Designing a minibinder for bacterial inosine-5'-monophosphate dehydrogenase

The target is bacterial inosine-5'-monophosphate dehydrogenase: MRIRDLMEDEVLFVYNTTSIGQMLETIIKRRINGLPVVDQDMHVVGMLTEGDIISRSEMFSREFDPMNLSNMNVTVLMTKNPITIHPDAELSQAVAIFSATKIKQLPVISDGKLVGILSRKDIIKGMLK

The starting binder is: MSIREFIKRLFDYLREQYREYGMTEELEELERMERAYNAGELSELYTLAVLLYAAIQLARRQQ

The predicted pose of the binder on its target:
Amino acid sequence: MRIRDLMEDEVLFVYNTTSIGQMLETIIKRRINGLPVVDQDMHVVGMLTEGDIISRSEMFSREFDPMNLSNMNVTVLMTKNPITIHPDAELSQAVAIFSATKIKQLPVISDGKLVGILSRKDIIKGMLK
Amino acid sequence: MSIREFIKRLFDYLREQYREYGMTEELEELERMERAYNAGELSELYTLAVLLYAAIQLARRQQ
Repeated sequence: MRIRDLMEDEVLFVYNTTSIGQMLETIIKRRINGLPVVDQDMHVVGMLTEGDIISRSEMFSREFDPMNLSNMNVTVLMTKNPITIHPDAELSQAVAIFSATKIKQLPVISDGKLVGILSRKDIIKGMLK
Repeated sequence: MSIREFIKRLFDYLREQYREYGMTEELEELERMERAYNAGELSELYTLAVLLYAAIQLARRQQ
């Protein structure tokens, strides 16, 4: 069983030019648990998770300016060079990554370009078929 | 700082602001959300996004 058989190929993402305010609206409206960041060529340049937001907690101290934050680019928050997986990878490779990390979602990448997203839930759903 | 501690600080911040400005409906909504979060009914990413968005909207109102 390969990742392409399990992945969600209608993947939600934001461009590296997207504002944090727009990102927050997308997360709220779509109930997203992780959000790939791509460039204009669909190359994955980052990933946004709750951990990324926490790592920037010092931005919310005494100098916190919500309006300025809203207008900032998502690349300020994102994890660069995220862990990814190929659509031709075996299911066991995804299980190994999820077991060894606290990652909830993996961007699926072919030739550097985003082609899907894989969650732990997708693996479980596929195994029940 | 843990994700849970950061979320708690955002709840406390917004609660203080809503009380200060007499925003009683927003305060009631916030406390309902906090109970749902503490009960495990809301994801941490979604909760963070809502709280940060609320802080942004509050800042817009003050301008």

All structures here are computer models, and their effects on binding are predicted, not measured.

Round 1. Binder Y46 rests on target I28 and R31, while Y53 lies against target E25 and I28 and hydrogen-bonds to E25. What happens with Y46F and Y53K? Prediction: The variant comes out behind the starting design, which remains the baseline. It has no reliable modelled placement. Losing a broad ring at 53 may be responsible, but the paired mutations cannot be separated.

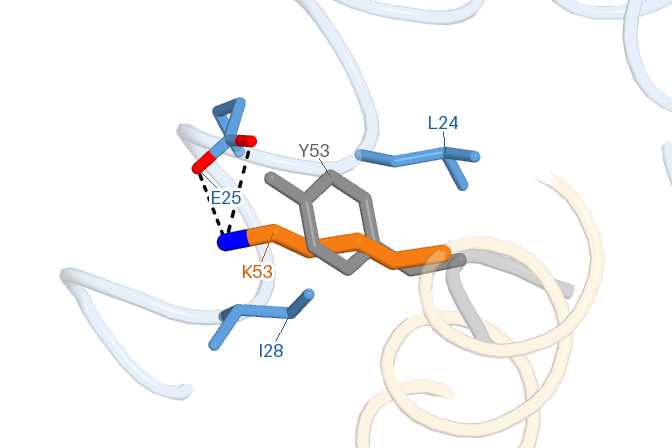
Y53K near target L24, E25 and I28, with the old side chain gray, the new one orange and target residues blue. Throughout, dashed lines are the polar contacts of just the one model drawn; the description keeps to bonds found in a majority of the models.

Round 2. Binder A55 touches target F64. Does adding a hydroxyl with A55S matter? Prediction: The designs finish about level, and A55 stays. Serine keeps F64 and reaches target P66, while other binder residues gain contact with F64 and lose it with target E50. These shifts may offset each other.

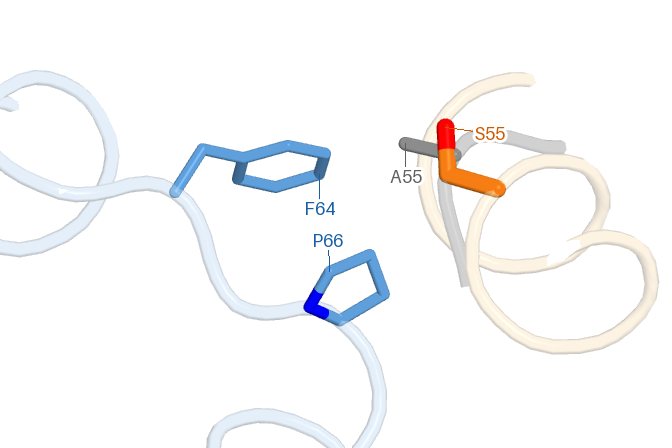
A55S beside target F64 and P66.

Round 3. Binder Y46 contacts target I28 and R31, and L52 contacts target L24. How do Y46W and L52S fare together? Prediction: They come out behind and are dropped, with no dependable bound model. Serine may leave a hydrophobic patch uncovered, or tryptophan may crowd its neighbors.

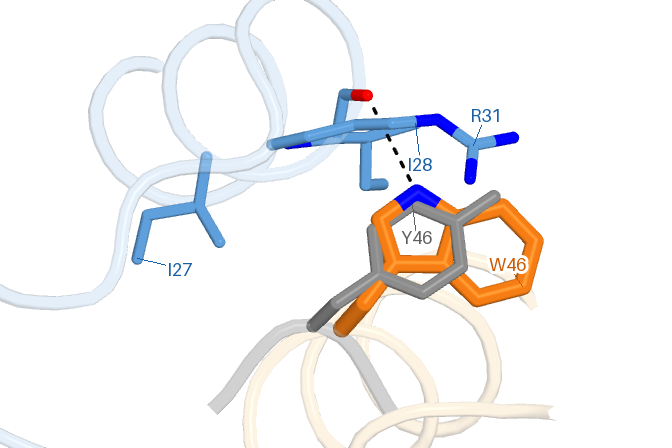
Y46W with target I27, I28 and R31.

Round 4. F6, in the binder's first helix, covers target I54, S57 and F60; A49, in its third, touches target I27. What follows from F6V and A49K? Prediction: The baseline stays ahead, and the variant's position on the target is uncertain. Shrinking the ring could cost packing, and a long, charged lysine could fit poorly beside I27.

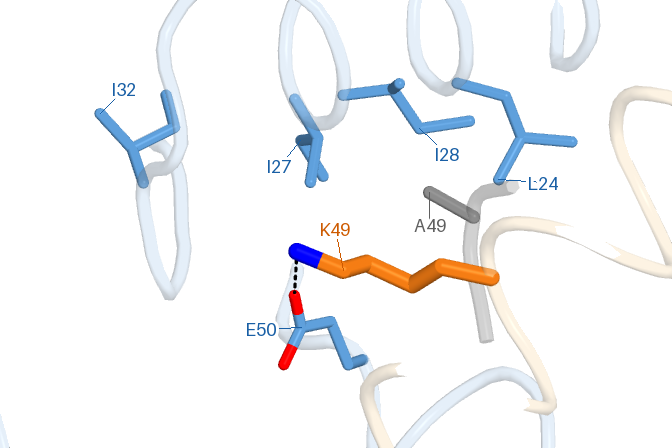
A49K among target L24, I27, I28, I32 and E50.

Round 5. S43, in a binder loop, only grazes target N33. What does S43H do? Prediction: Little changes, so serine is retained. Histidine packs against N33 and hydrogen-bonds to it, but such a bond may gain little over bonding to water.

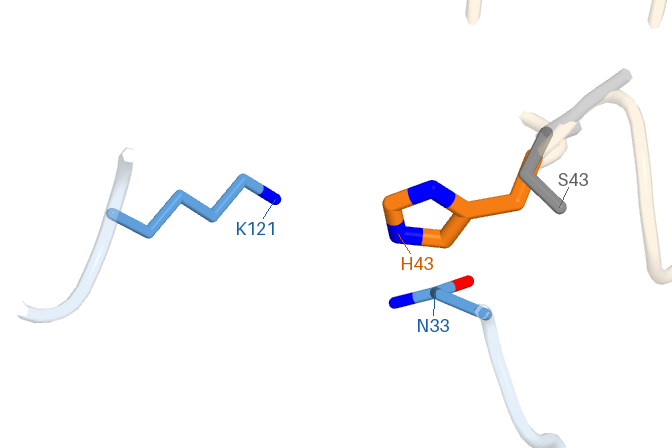
S43H near target N33 and K121.

Round 6. Binder L52 sits against target L24. How does the shorter side chain of L52V compare? Prediction: It draws roughly even, and the baseline is unchanged. Valine still reaches L24, suggesting that a smaller hydrophobic residue can serve here.

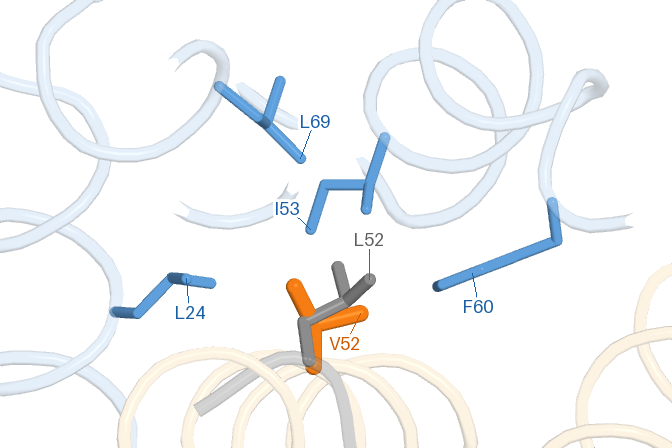
L52V with target L24, I53, F60 and L69.

Round 7. Binder L45 meets target I27, N33 and E50. What comes of trimming it with L45A? Prediction: L45A comes out ahead and becomes the baseline. The binder shifts, putting alanine against target E50 and I54 and bringing binder F6 and L10 onto target F64. Binder E44 also loses its close approach to the like-charged E50. Removing bulk probably permits a better overall fit.

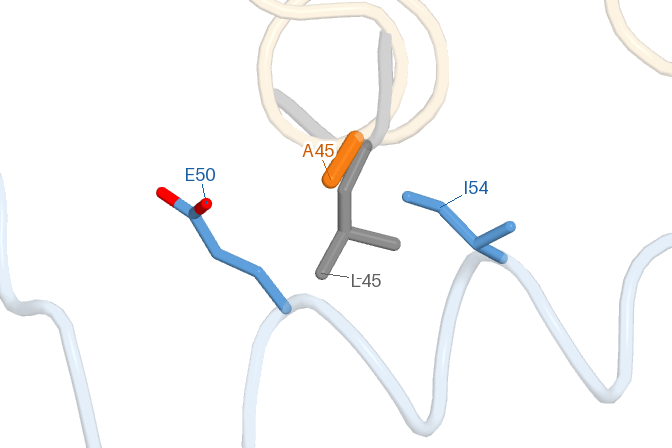
L45A by target E50 and I54, with the old binder laid onto the new pose.

Round 8. Binder I3 touches target I54, and Y46 now rests on target R31. Where do I3V and Y46H leave the design? Prediction: It moves ahead, and both mutations are carried forward. Valine keeps the I54 contact, while histidine trades R31 for a hydrogen bond to target E50. That bond is a plausible contributor, though neither mutation is tested alone.

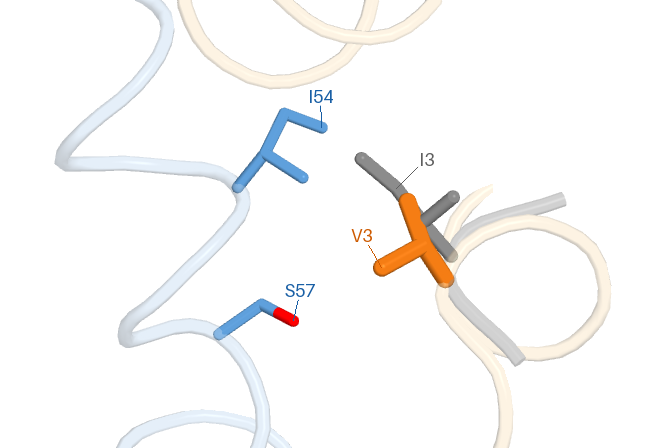
I3V beside target I54 and S57.

Round 9. Binder V3 contacts target I54, and L48 contacts target I53. What is the effect of V3I and L48V? Prediction: This pair falls behind and is discarded. Both positions keep their partners, while binder A59 loses target P66 and binder Y13 gains target F64. The contacts offer no clear explanation.

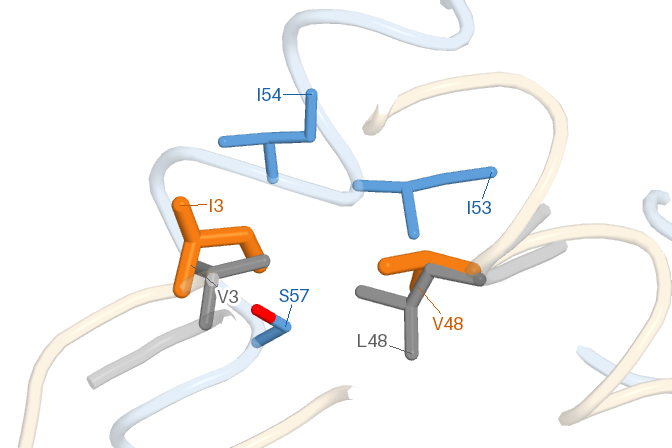
L48V and V3I with target I53, I54 and S57.

Round 10. Binder F6 lies against target F60, S61 and F64, and Y53 against target L24, E25 and I28. How does the design respond to F6M and Y53Q? Prediction: It comes out far behind, with no trustworthy bound arrangement, and the baseline stands. Flexible chains may be poor substitutes for flat rings, although the share due to each mutation is unknown.

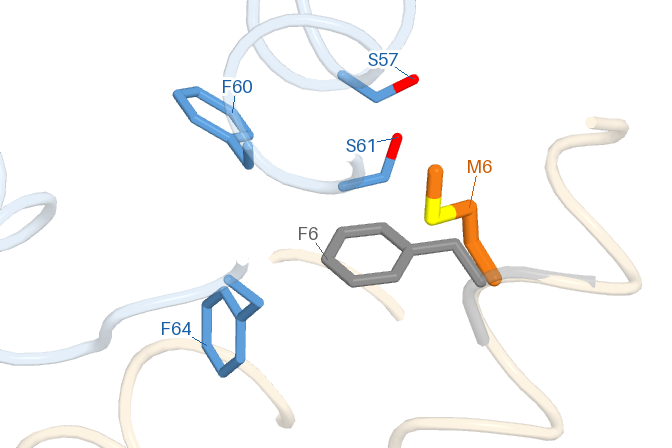
F6M near target S57, F60, S61 and F64, with the variant laid onto the earlier design's pose.

Round 11. Binder M1 touches target S61, and L52 now meets target F60, F64 and L69. What about M1G with L52I? Prediction: The result is close to a tie, and neither is kept. Glycine has no lasting contact, isoleucine exchanges F60 for target L24, and binder R9 hydrogen-bonds to the S61 backbone. Position 52 again seems tolerant of a similar hydrophobic shape.

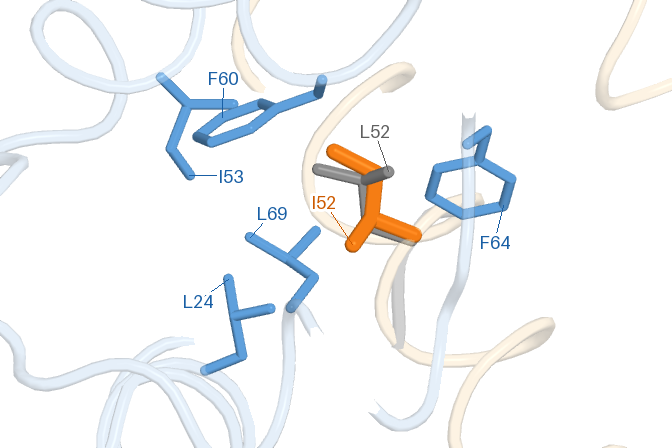
L52I among target L24, I53, F60, F64 and L69.

Round 12. Binder L10 packs against target F64, while A49 only brushes target L24, I28 and I53. How do L10K and A49T turn out? Prediction: Together they come out ahead, forming the new baseline. Lysine makes no persistent contact, but threonine packs on target E50 and hydrogen-bonds to it. Binder F6 and L48 also gain target M59, as binder M1 and V3 lose their contacts. A short hydroxyl-bearing side chain plausibly suits the carboxylate of E50, though L10K may contribute too.

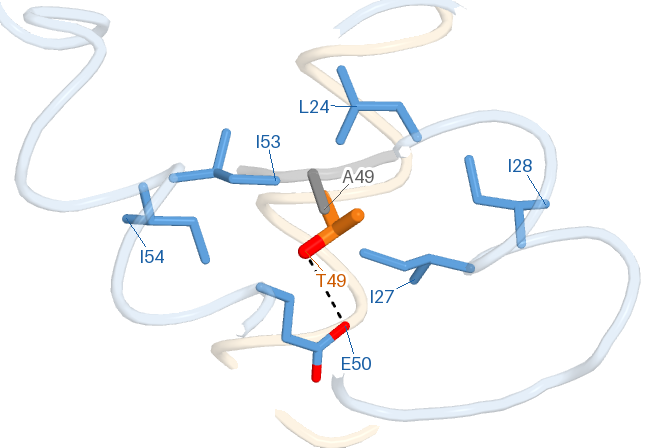
A49T with target L24, I27, I28, E50, I53 and I54.

Round 13. Binder A45 makes only light contact with target E50 and I54. What does A45H bring? Prediction: Histidine comes out behind, so alanine stays. The ring does pack on I54, but alanine now leads both leucine and histidine, suggesting that bulk here hinders the fit.

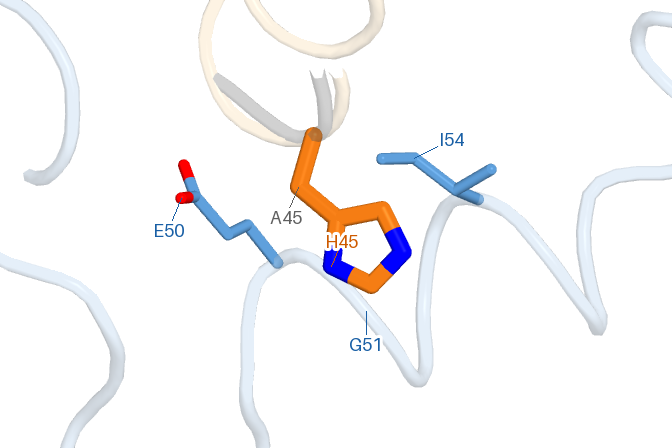
A45H beside target E50, G51 and I54.

Round 14. Binder L52 is now surrounded by target I54, S57, M59, F64 and L69. How is L52K received? Prediction: It lands far behind and is set aside. The modelling finds no convincing placement. Burying a charge among mostly nonpolar neighbors is the likely cost, consistent with the tolerance for valine and isoleucine.

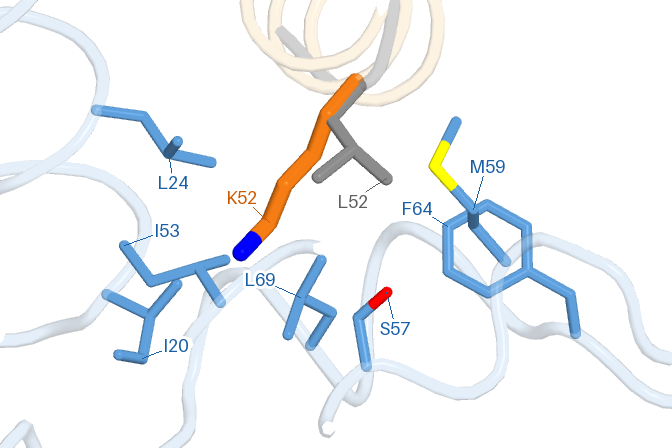
L52K among target L24, M59, F64 and L69, with the variant laid onto the earlier design's pose.

Round 15. Binder Y53 spans target L24, E25 and I28. What does Y53K do by itself? Prediction: The variant trails far behind, without a reliable bound model, and tyrosine remains. Lysine could in principle pair with E25, but the ring's coverage of L24 and I28 appears more valuable. This may also help explain rounds 1 and 10.

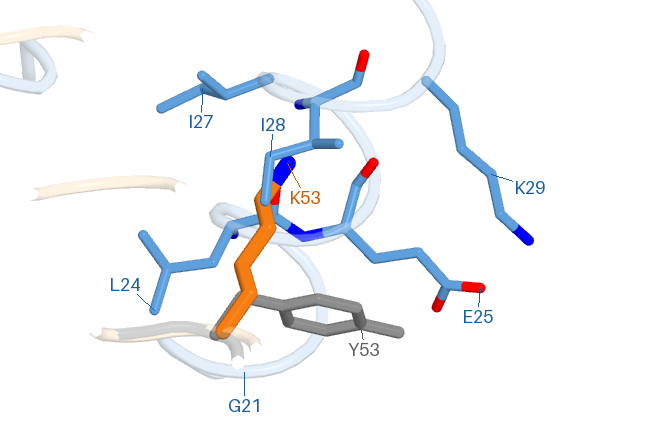
Y53K near target L24, E25 and I28, with the variant laid onto the earlier design's pose.

Round 16. Neither R19, in the binder's first helix, nor E44, in its third, has a steady target contact. What happens with R19E and E44I? Prediction: They come out behind and are not adopted. Neither new residue engages the target, while binder L52 swaps target I54 for L24 and binder Q63 gains target M67. These contacts do not account for the decline.

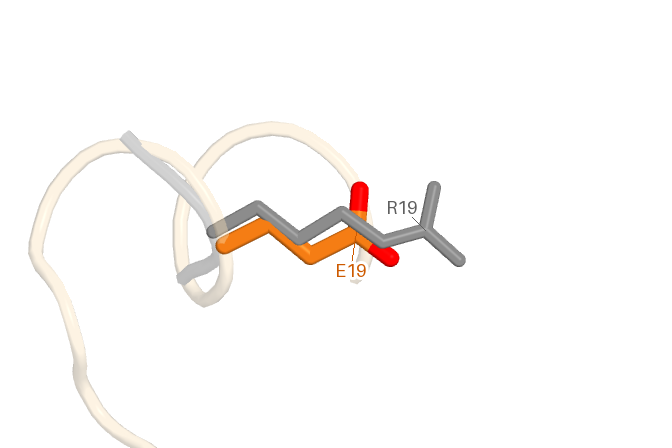
R19E, with no target residue close enough to be drawn.

The best design overall comes from round 12 and carries I3V, L10K, L45A, Y46H and A49T. It comes out far ahead of the start in the prediction, with a confidently modelled interface.

Its sequence is: MSVREFIKRKFDYLREQYREYGMTEELEELERMERAYNAGELSEAHTLTVLLYAAIQLARRQQ

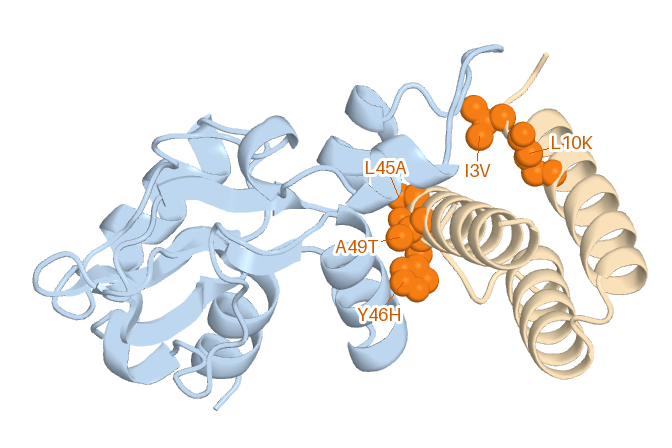
The whole final complex, with the target pale blue, the binder pale orange and side chains that differ from the start as orange spheres.

For this target, the predictions favor a largely hydrophobic face on the binder's third helix. Position 52 suits leucine, or a similar nonpolar residue, against target I54, M59, F64 and L69. Position 53 suits tyrosine across target L24, E25 and I28. Binder F6 and L48 cover target M59 and F60, although the evidence for keeping them comes only from paired mutations. Farther along, binder A55, I56, A59 and R60 meet target P66, M67 and S70, with R60 hydrogen-bonding to S70; of these, only position 55 is varied.

Near target E50, the predictions favor a small alanine at binder position 45 and hydrogen-bond donors, histidine at 46 and threonine at 49, each introduced alongside another mutation. They argue against bulk at 45, lysine at 52 or 53 and, more tentatively, removing the ring at 6.